User: The target is the ribonuclease P protein component from Chloroflexota.

Target sequence: MRREQRLRHRKDFAAAYRQGRTQGNQFLVVRVRPNGTGVTRFGFVAGKIVGGAVVRNRVKRQLREAARSIPTAAGLDIVIGARKSSAAVDYRKLRQALAALIKRADAAPPGAGPSNGQEQA

Starting minibinder: MSKIEKELKQLGEDLAKEIFDVVYEDYQRIKKKYGAGKEPSPEMEKEINELFSMYRKDFDIKPQ

The predicted pose of the binder on its target:
Amino acid sequence: MRREQRLRHRKDFAAAYRQGRTQGNQFLVVRVRPNGTGVTRFGFVAGKIVGGAVVRNRVKRQLREAARSIPTAAGLDIVIGARKSSAAVDYRKLRQALAALIKRADAAPPGAGPSNGQEQA
Amino acid sequence: MSKIEKELKQLGEDLAKEIFDVVYEDYQRIKKKYGAGKEPSPEMEKEINELFSMYRKDFDIKPQ
Repeated sequence: MRREQRLRHRKDFAAAYRQGRTQGNQFLVVRVRPNGTGVTRFGFVAGKIVGGAVVRNRVKRQLREAARSIPTAAGLDIVIGARKSSAAVDYRKLRQALAALIKRADAAPPGAGPSNGQEQA
Repeated sequence: MSKIEKELKQLGEDLAKEIFDVVYEDYQRIKKKYGAGKEPSPEMEKEINELFSMYRKDFDIKPQ
């Protein structure tokens, strides 16, 4: 993953957590926020709840590879957090779990427009 | 050590550093909102507990 596609600054992590939309499943939680640029950036976090350092590094590496392979909209800050159960599954399942969350964040079908209240419109 | 301070310490042990730093900033902001150096009010405790609960749920961390 290229350096410009890496979310590194603490302020950007904080903005994603405070202002971003949250999507989650059994394995992962993501927070997604528009960043006002043309480049989508990824942050990967795995706390000690996931396991020891070897396990955390493996899970983060798998998530980086998965994110690289999944089409995403431009201009998003995406923080991908591993839940405890992510340590027990293989790469294929992690990629499927991440792809589902990214698809929901990109498509944002509930945010298709504010005209939902217009009858016959 | 108060119940809130124990839970904050536990979150620092469980969460990734990048995320705990955000939690700690928000915890400090809530404390300032209600006046530093005072015993926690029920309203302050409620806000802090809601903050902690949100992060536990995000990462599927069960309370002790």

Advisor: All structures and binding effects here are inferred by computation, not measured.

User: The first mutant combines D26T, F59Y and D60E. The binder's Asp26 forms a salt bridge with target Arg18, Phe59 packs against target Tyr17, Val29, Val45 and Gly81, and Asp60 against target Arg83. What happens?

Advisor: Predicted affinity falls sharply, and no reliable binding pose emerges. Losing the salt bridge or adding a hydroxyl to a nonpolar patch could be responsible. The starting design remains the template.

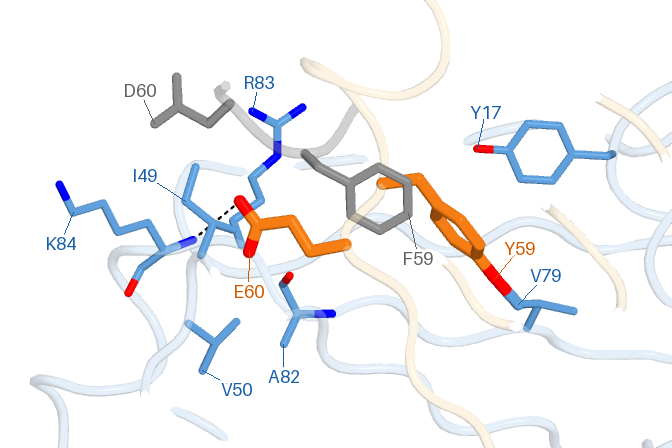
F59Y and D60E near target Tyr17, Ile49 and Arg83, with old side chains gray, new ones orange and target residues blue. Each close-up shows one of several predicted models, with close polar atoms joined by dashes; a bond that most other predictions lack is treated as absent in the text.

User: What about E13K with F59R? Binder Glu13 only grazes target Lys48, while Phe59 covers that nonpolar patch.

Advisor: Predicted affinity falls, with the pose uncertain. Both substitutions bring positive charge toward a basic surface, so either might hurt.

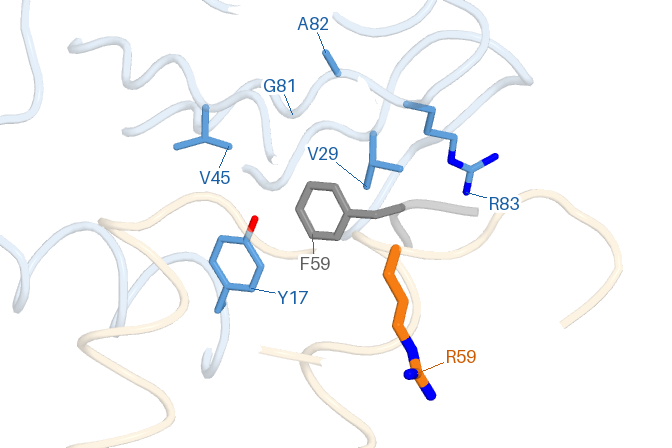
F59R among target Tyr17, Val29, Val45 and Arg83.

User: And D14L, A16S and D60G? Binder Asp14 makes a backbone hydrogen bond with target Lys48, Ala16 rests on target Val45, and Asp60 on target Arg83.

Advisor: Predicted affinity holds about level, so the template stays. Leu14 keeps its backbone bond and also bonds to and packs against target Ile49. However, Ser16 and Gly60 only brush the target, and Phe59 loses target Val45. Gains and losses may cancel.

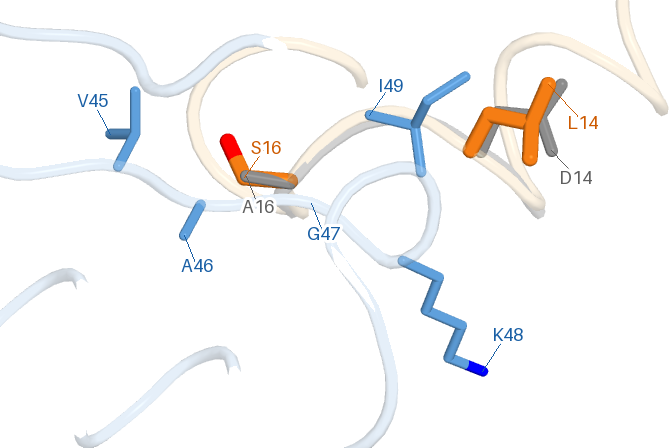
D14L and A16S beside target Val45 through Ile49.

User: What does F59R do alone, replacing the ring that sits on target Tyr17, Val29, Val45 and Gly81?

Advisor: It is enough to make predicted affinity fall. The mutant cannot be placed with confidence, but a charged, flexible side chain probably suits this hydrophobic site poorly.

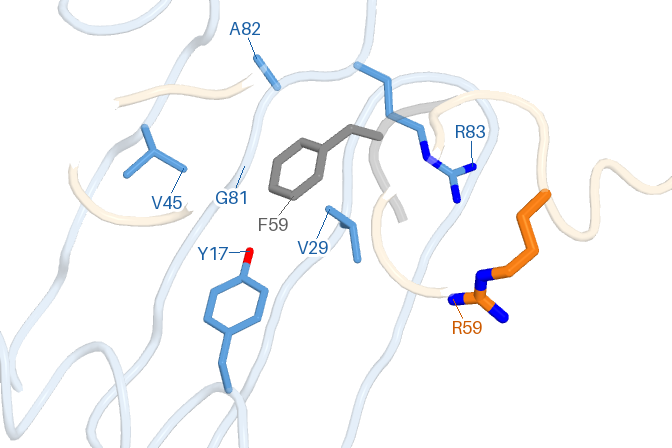
F59R, overlaid on the template's pose, near target Tyr17, Val29 and Val45.

User: Next are E18Y and E25Y. Binder Glu18 lies against target Phe13 and Val45, and Glu25 pairs with target Arg18.

Advisor: There is a steep fall in predicted affinity, and no dependable model of the complex. The rings may crowd the interface, and the binder gives up negative charge that likely complements the target.

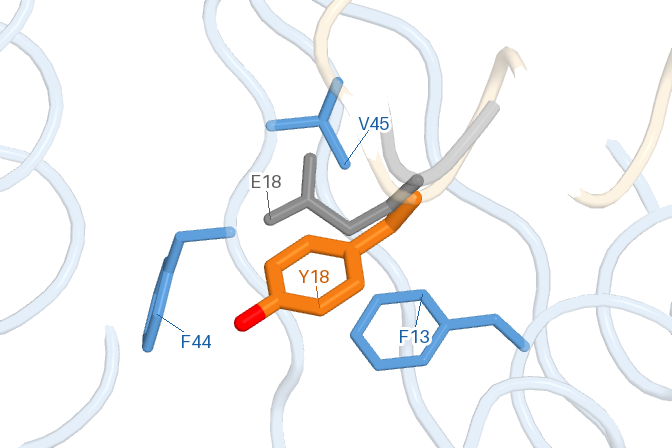
E18Y beside target Phe13, Phe44 and Val45.

User: How does I19M fare? Binder Ile19 nestles against target Tyr17 and Val45.

Advisor: Predicted affinity falls, and the binder's position is unclear. Methionine is also hydrophobic, so isoleucine's compact, branched shape may be what counts.

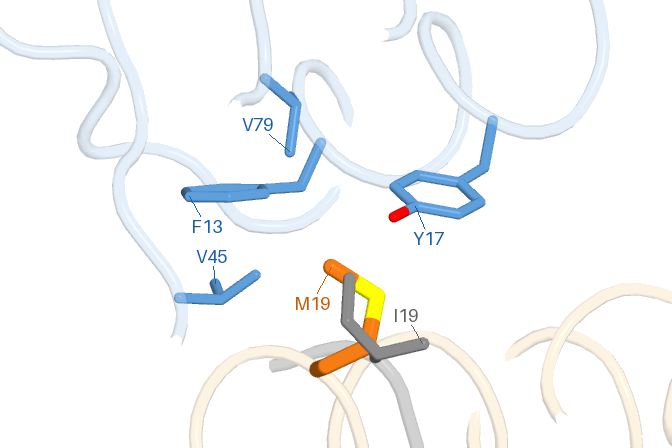
I19M among target Phe13, Tyr17, Val45 and Val79.

User: And K57P? Binder Lys57, in the third helix, hydrogen-bonds to target Arg83 through its backbone.

Advisor: Predicted affinity falls a long way, with no trustworthy pose. Proline lacks an amide hydrogen and restricts the backbone, so it may distort the helix just ahead of Asp58 and Phe59.

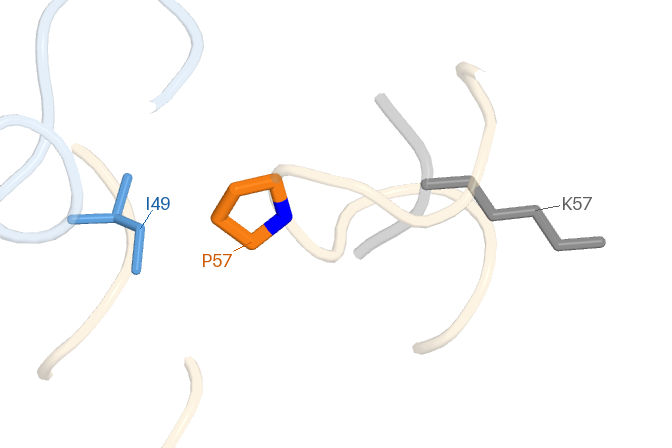
K57P, overlaid on the template's pose, with target Ile49.

User: Consider V22D, Y55V and F59M. Binder Val22 touches target Ala14, Tyr55 leans on target Tyr17, and Phe59 fills the nonpolar patch.

Advisor: The fall in predicted affinity is large, and the arrangement is unresolved. Placing a charge against alanine or losing aromatic packing could explain it, but no substitution can be singled out.

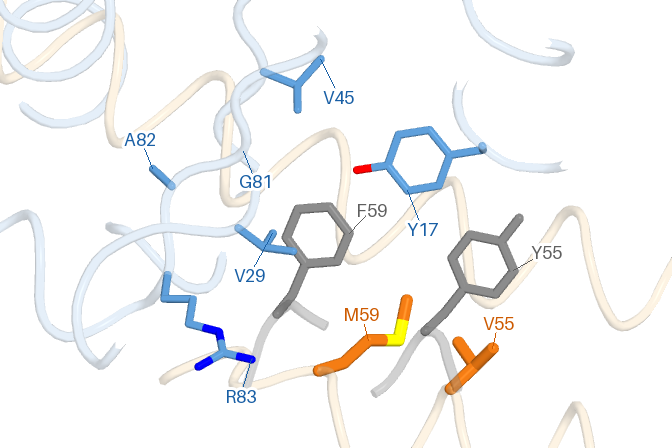
F59M and Y55V, overlaid on the template's pose, near target Tyr17, Val29 and Val45.

User: What about E25D, shortening the binder side chain that pairs with target Arg18?

Advisor: Predicted affinity is essentially unchanged, and the template is kept. Asp25 pairs with target Arg10 instead, so one salt bridge seems to substitute for the other.

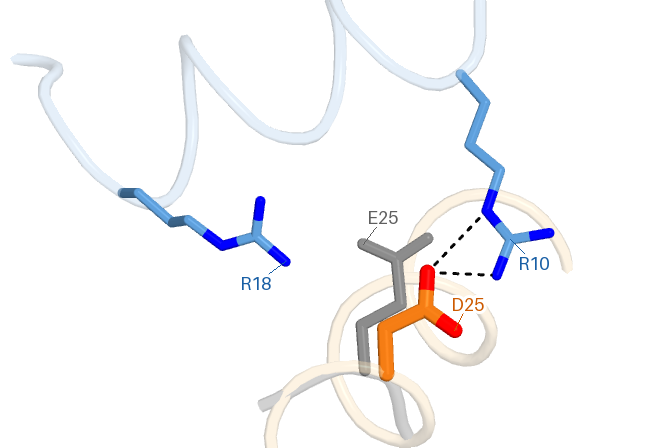
E25D with target Arg10 and Arg18.

User: And D58N? Binder Asp58 packs on target Val29, forms a salt bridge with target Arg31 and bonds through its backbone to target Arg83.

Advisor: Predicted affinity falls, without a convincing pose. Asparagine is nearly the same size but neutral, which suggests that the charge pairing with Arg31 matters.

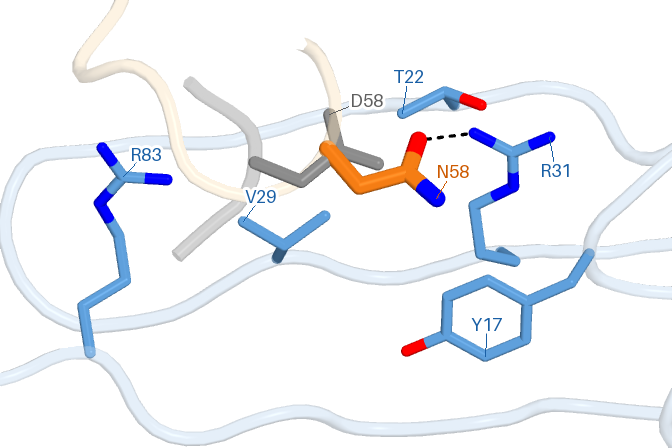
D58N near target Val29, Arg31 and Arg83.

User: Now take D14V, M54W and D58M. Binder Asp14 has its backbone bond to target Lys48, Met54 skims target Arg31, and Asp58 pairs with that arginine.

Advisor: Here predicted affinity falls, and the new contacts cannot be trusted. Removing the acid at 58 fits the D58N result, though the other substitutions may contribute.

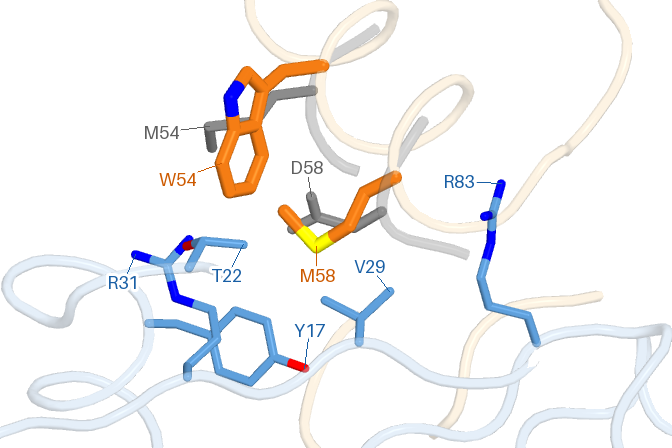
D58M and M54W near target Tyr17, Val29 and Arg31.

User: What of G12A, D14G and L51F? Binder Gly12 and Leu51 make no lasting target contact, while Asp14 bonds to the backbone of target Lys48.

Advisor: Predicted affinity falls, leaving the pose in doubt. Glycine might loosen the backbone at 14, or the other substitutions might disturb the binder's fold.

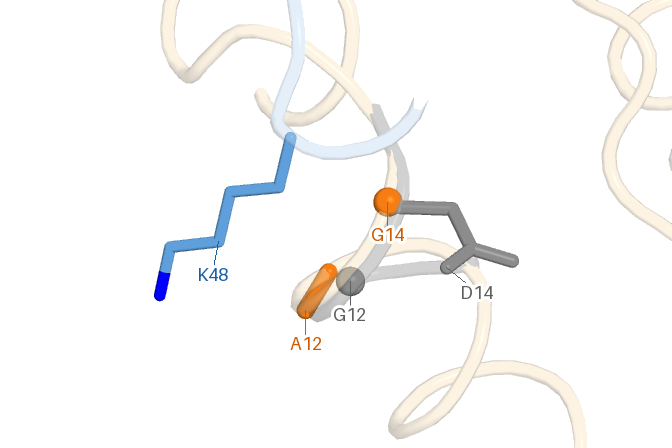
D14G and G12A near target Lys48.

User: How about R29Q, K57H and F59Y? Binder Arg29 sits near the like-charged target Arg18, Lys57's backbone bonds to target Arg83, and Phe59 occupies the nonpolar patch.

Advisor: The mutant's predicted affinity falls, and it finds no clear position. Any relief of repulsion at 29 is apparently outweighed, perhaps by another departure from Phe59.

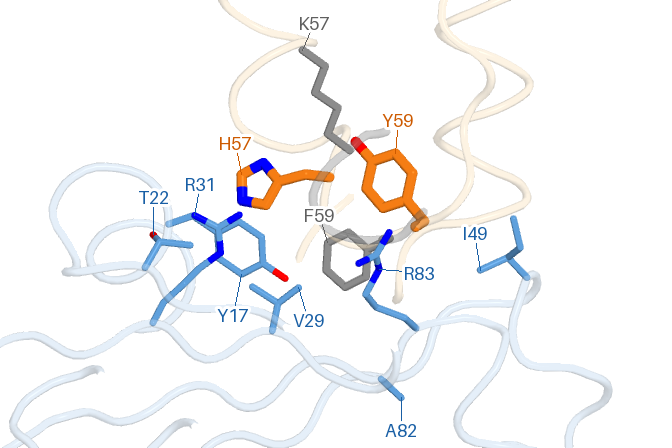
F59Y and K57H near target Tyr17, Val29 and Arg83.

User: And E13M with E25K? Binder Glu13 grazes target Lys48, and Glu25 pairs with target Arg18.

Advisor: Predicted affinity falls. Met13 still only brushes Lys48, while Lys25 has no stable target contact. Reversing the charge near the target's arginines is the likelier cause, though it is not isolated.

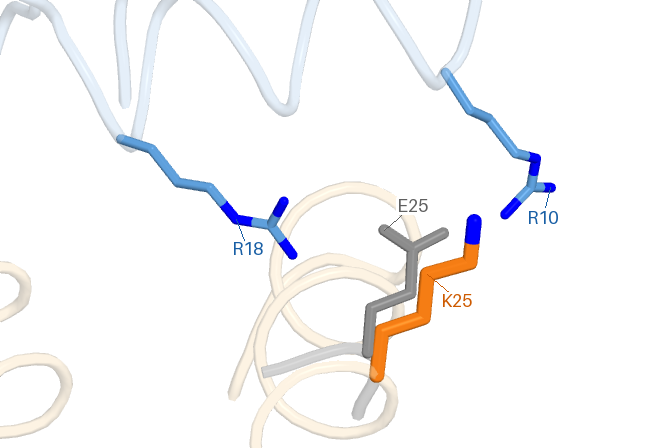
E25K with target Arg10 and Arg18.

User: What does D14L do alone, where the binder's backbone bonds to target Lys48?

Advisor: Predicted affinity rises, and this mutant becomes the template. Leu14 hydrogen-bonds to the backbones of target Lys48 and Ile49, and binder Val22 gains contact with target Phe13. Leucine may settle the binder's backbone against this stretch more effectively. This also suggests that A16S, D60G or their combination masked its benefit earlier.

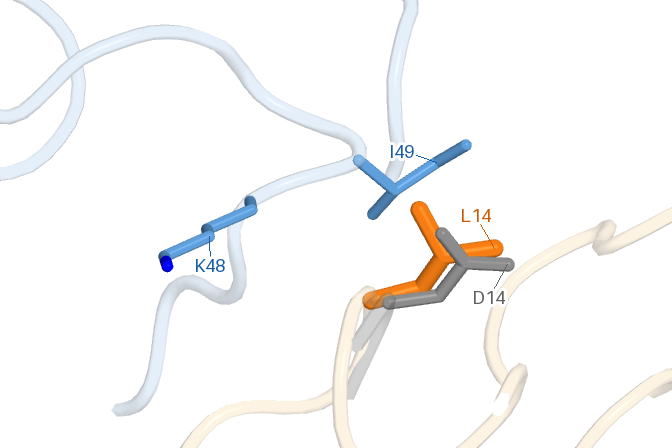
D14L beside target Lys48 and Ile49.

User: On that template, what about A16P, Y55I and D60G? Binder Ala16 touches target Val45, Tyr55 target Tyr17, and Asp60 target Arg83.

Advisor: Predicted affinity rises again, so all three carry forward. Pro16 packs along target Val45, Ala46 and Gly47, while Gly60 scarcely reaches Arg83. Ile55 stays on target Tyr17, which gains binder Val22 and Met54 as partners but loses Ile19 and Phe59. Proline may stiffen the binder's loop in a well-fitting shape, although its share of the gain is unknown.

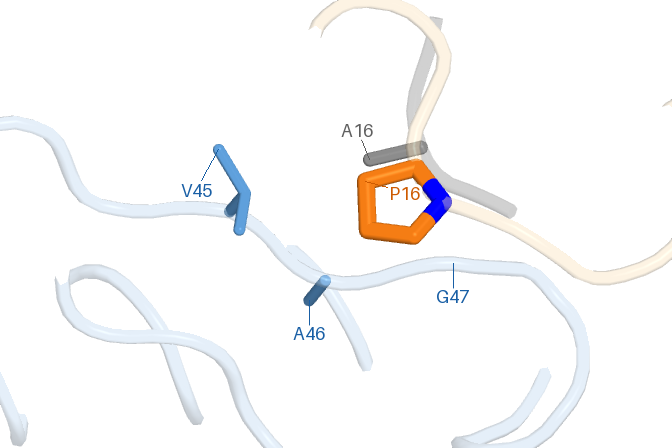
A16P against target Val45, Ala46 and Gly47.

User: And M54K with I55V? Both binder residues now pack on target Tyr17.

Advisor: The pair brings a rise in predicted affinity and becomes the template. Lys54 lies near the like-charged target Arg31, and Val55 only grazes Tyr17, so their own contacts do not explain it. Repacking may help, as binder Ile19 gains target Phe13 and Tyr17, and Val22 gains target Arg18.

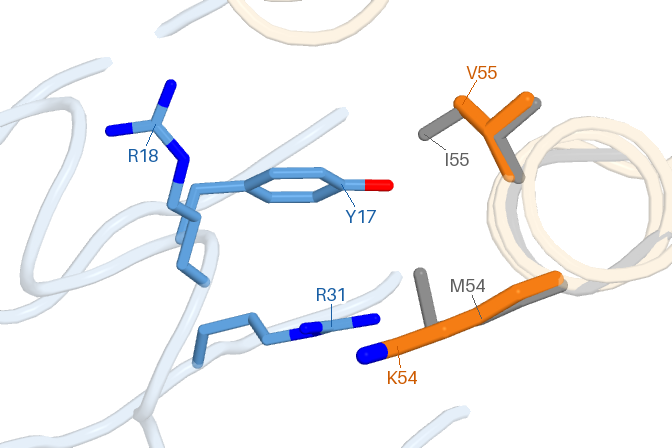
M54K and I55V near target Tyr17, Arg18 and Arg31.

User: Which design is best overall, and what does this target want?

Advisor: That last mutant is best, with a confidently modelled interface and predicted affinity far above the start. It carries D14L, A16P, M54K, Y55V and D60G.

Final sequence: MSKIEKELKQLGELLPKEIFDVVYEDYQRIKKKYGAGKEPSPEMEKEINELFSKVRKDFGIKPQ

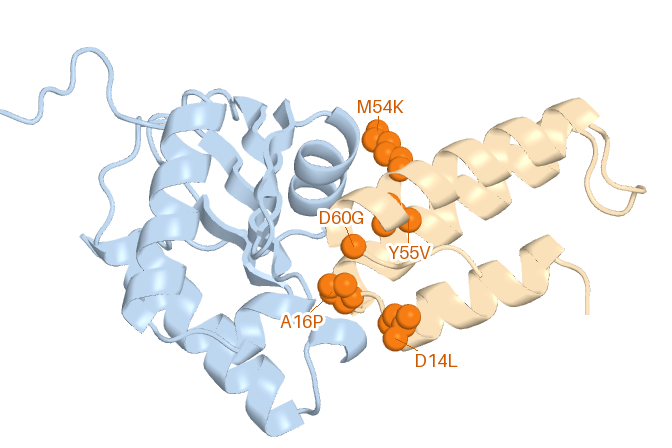
The final complex, with the target pale blue, the binder pale orange and side chains that differ from the start as orange spheres.

The predictions favor a hydrophobic center, with binder Phe59 on target Tyr17, Val29, Val45 and Gly81, branched Ile19 on target Phe13, Tyr17 and Val45, and Val22 alongside. They also favor a close fit along target Val45 through Ile49, using binder Leu14 and, less certainly, Pro16.

Around that center, they favor acids facing the target's arginines: binder Asp58 for Arg31, glutamate or aspartate at 25 for Arg10 or Arg18, and probably Asp26 for Arg18. Binder positions 55 and 60 can be small in the final context.

The clearest things to avoid, by these predictions, are arginine at 59, methionine at 19, proline at 57 and loss of the acid at 58. Every mutant that replaces Phe59 or removes the charge at 25 has lower predicted affinity, though most also carry other substitutions.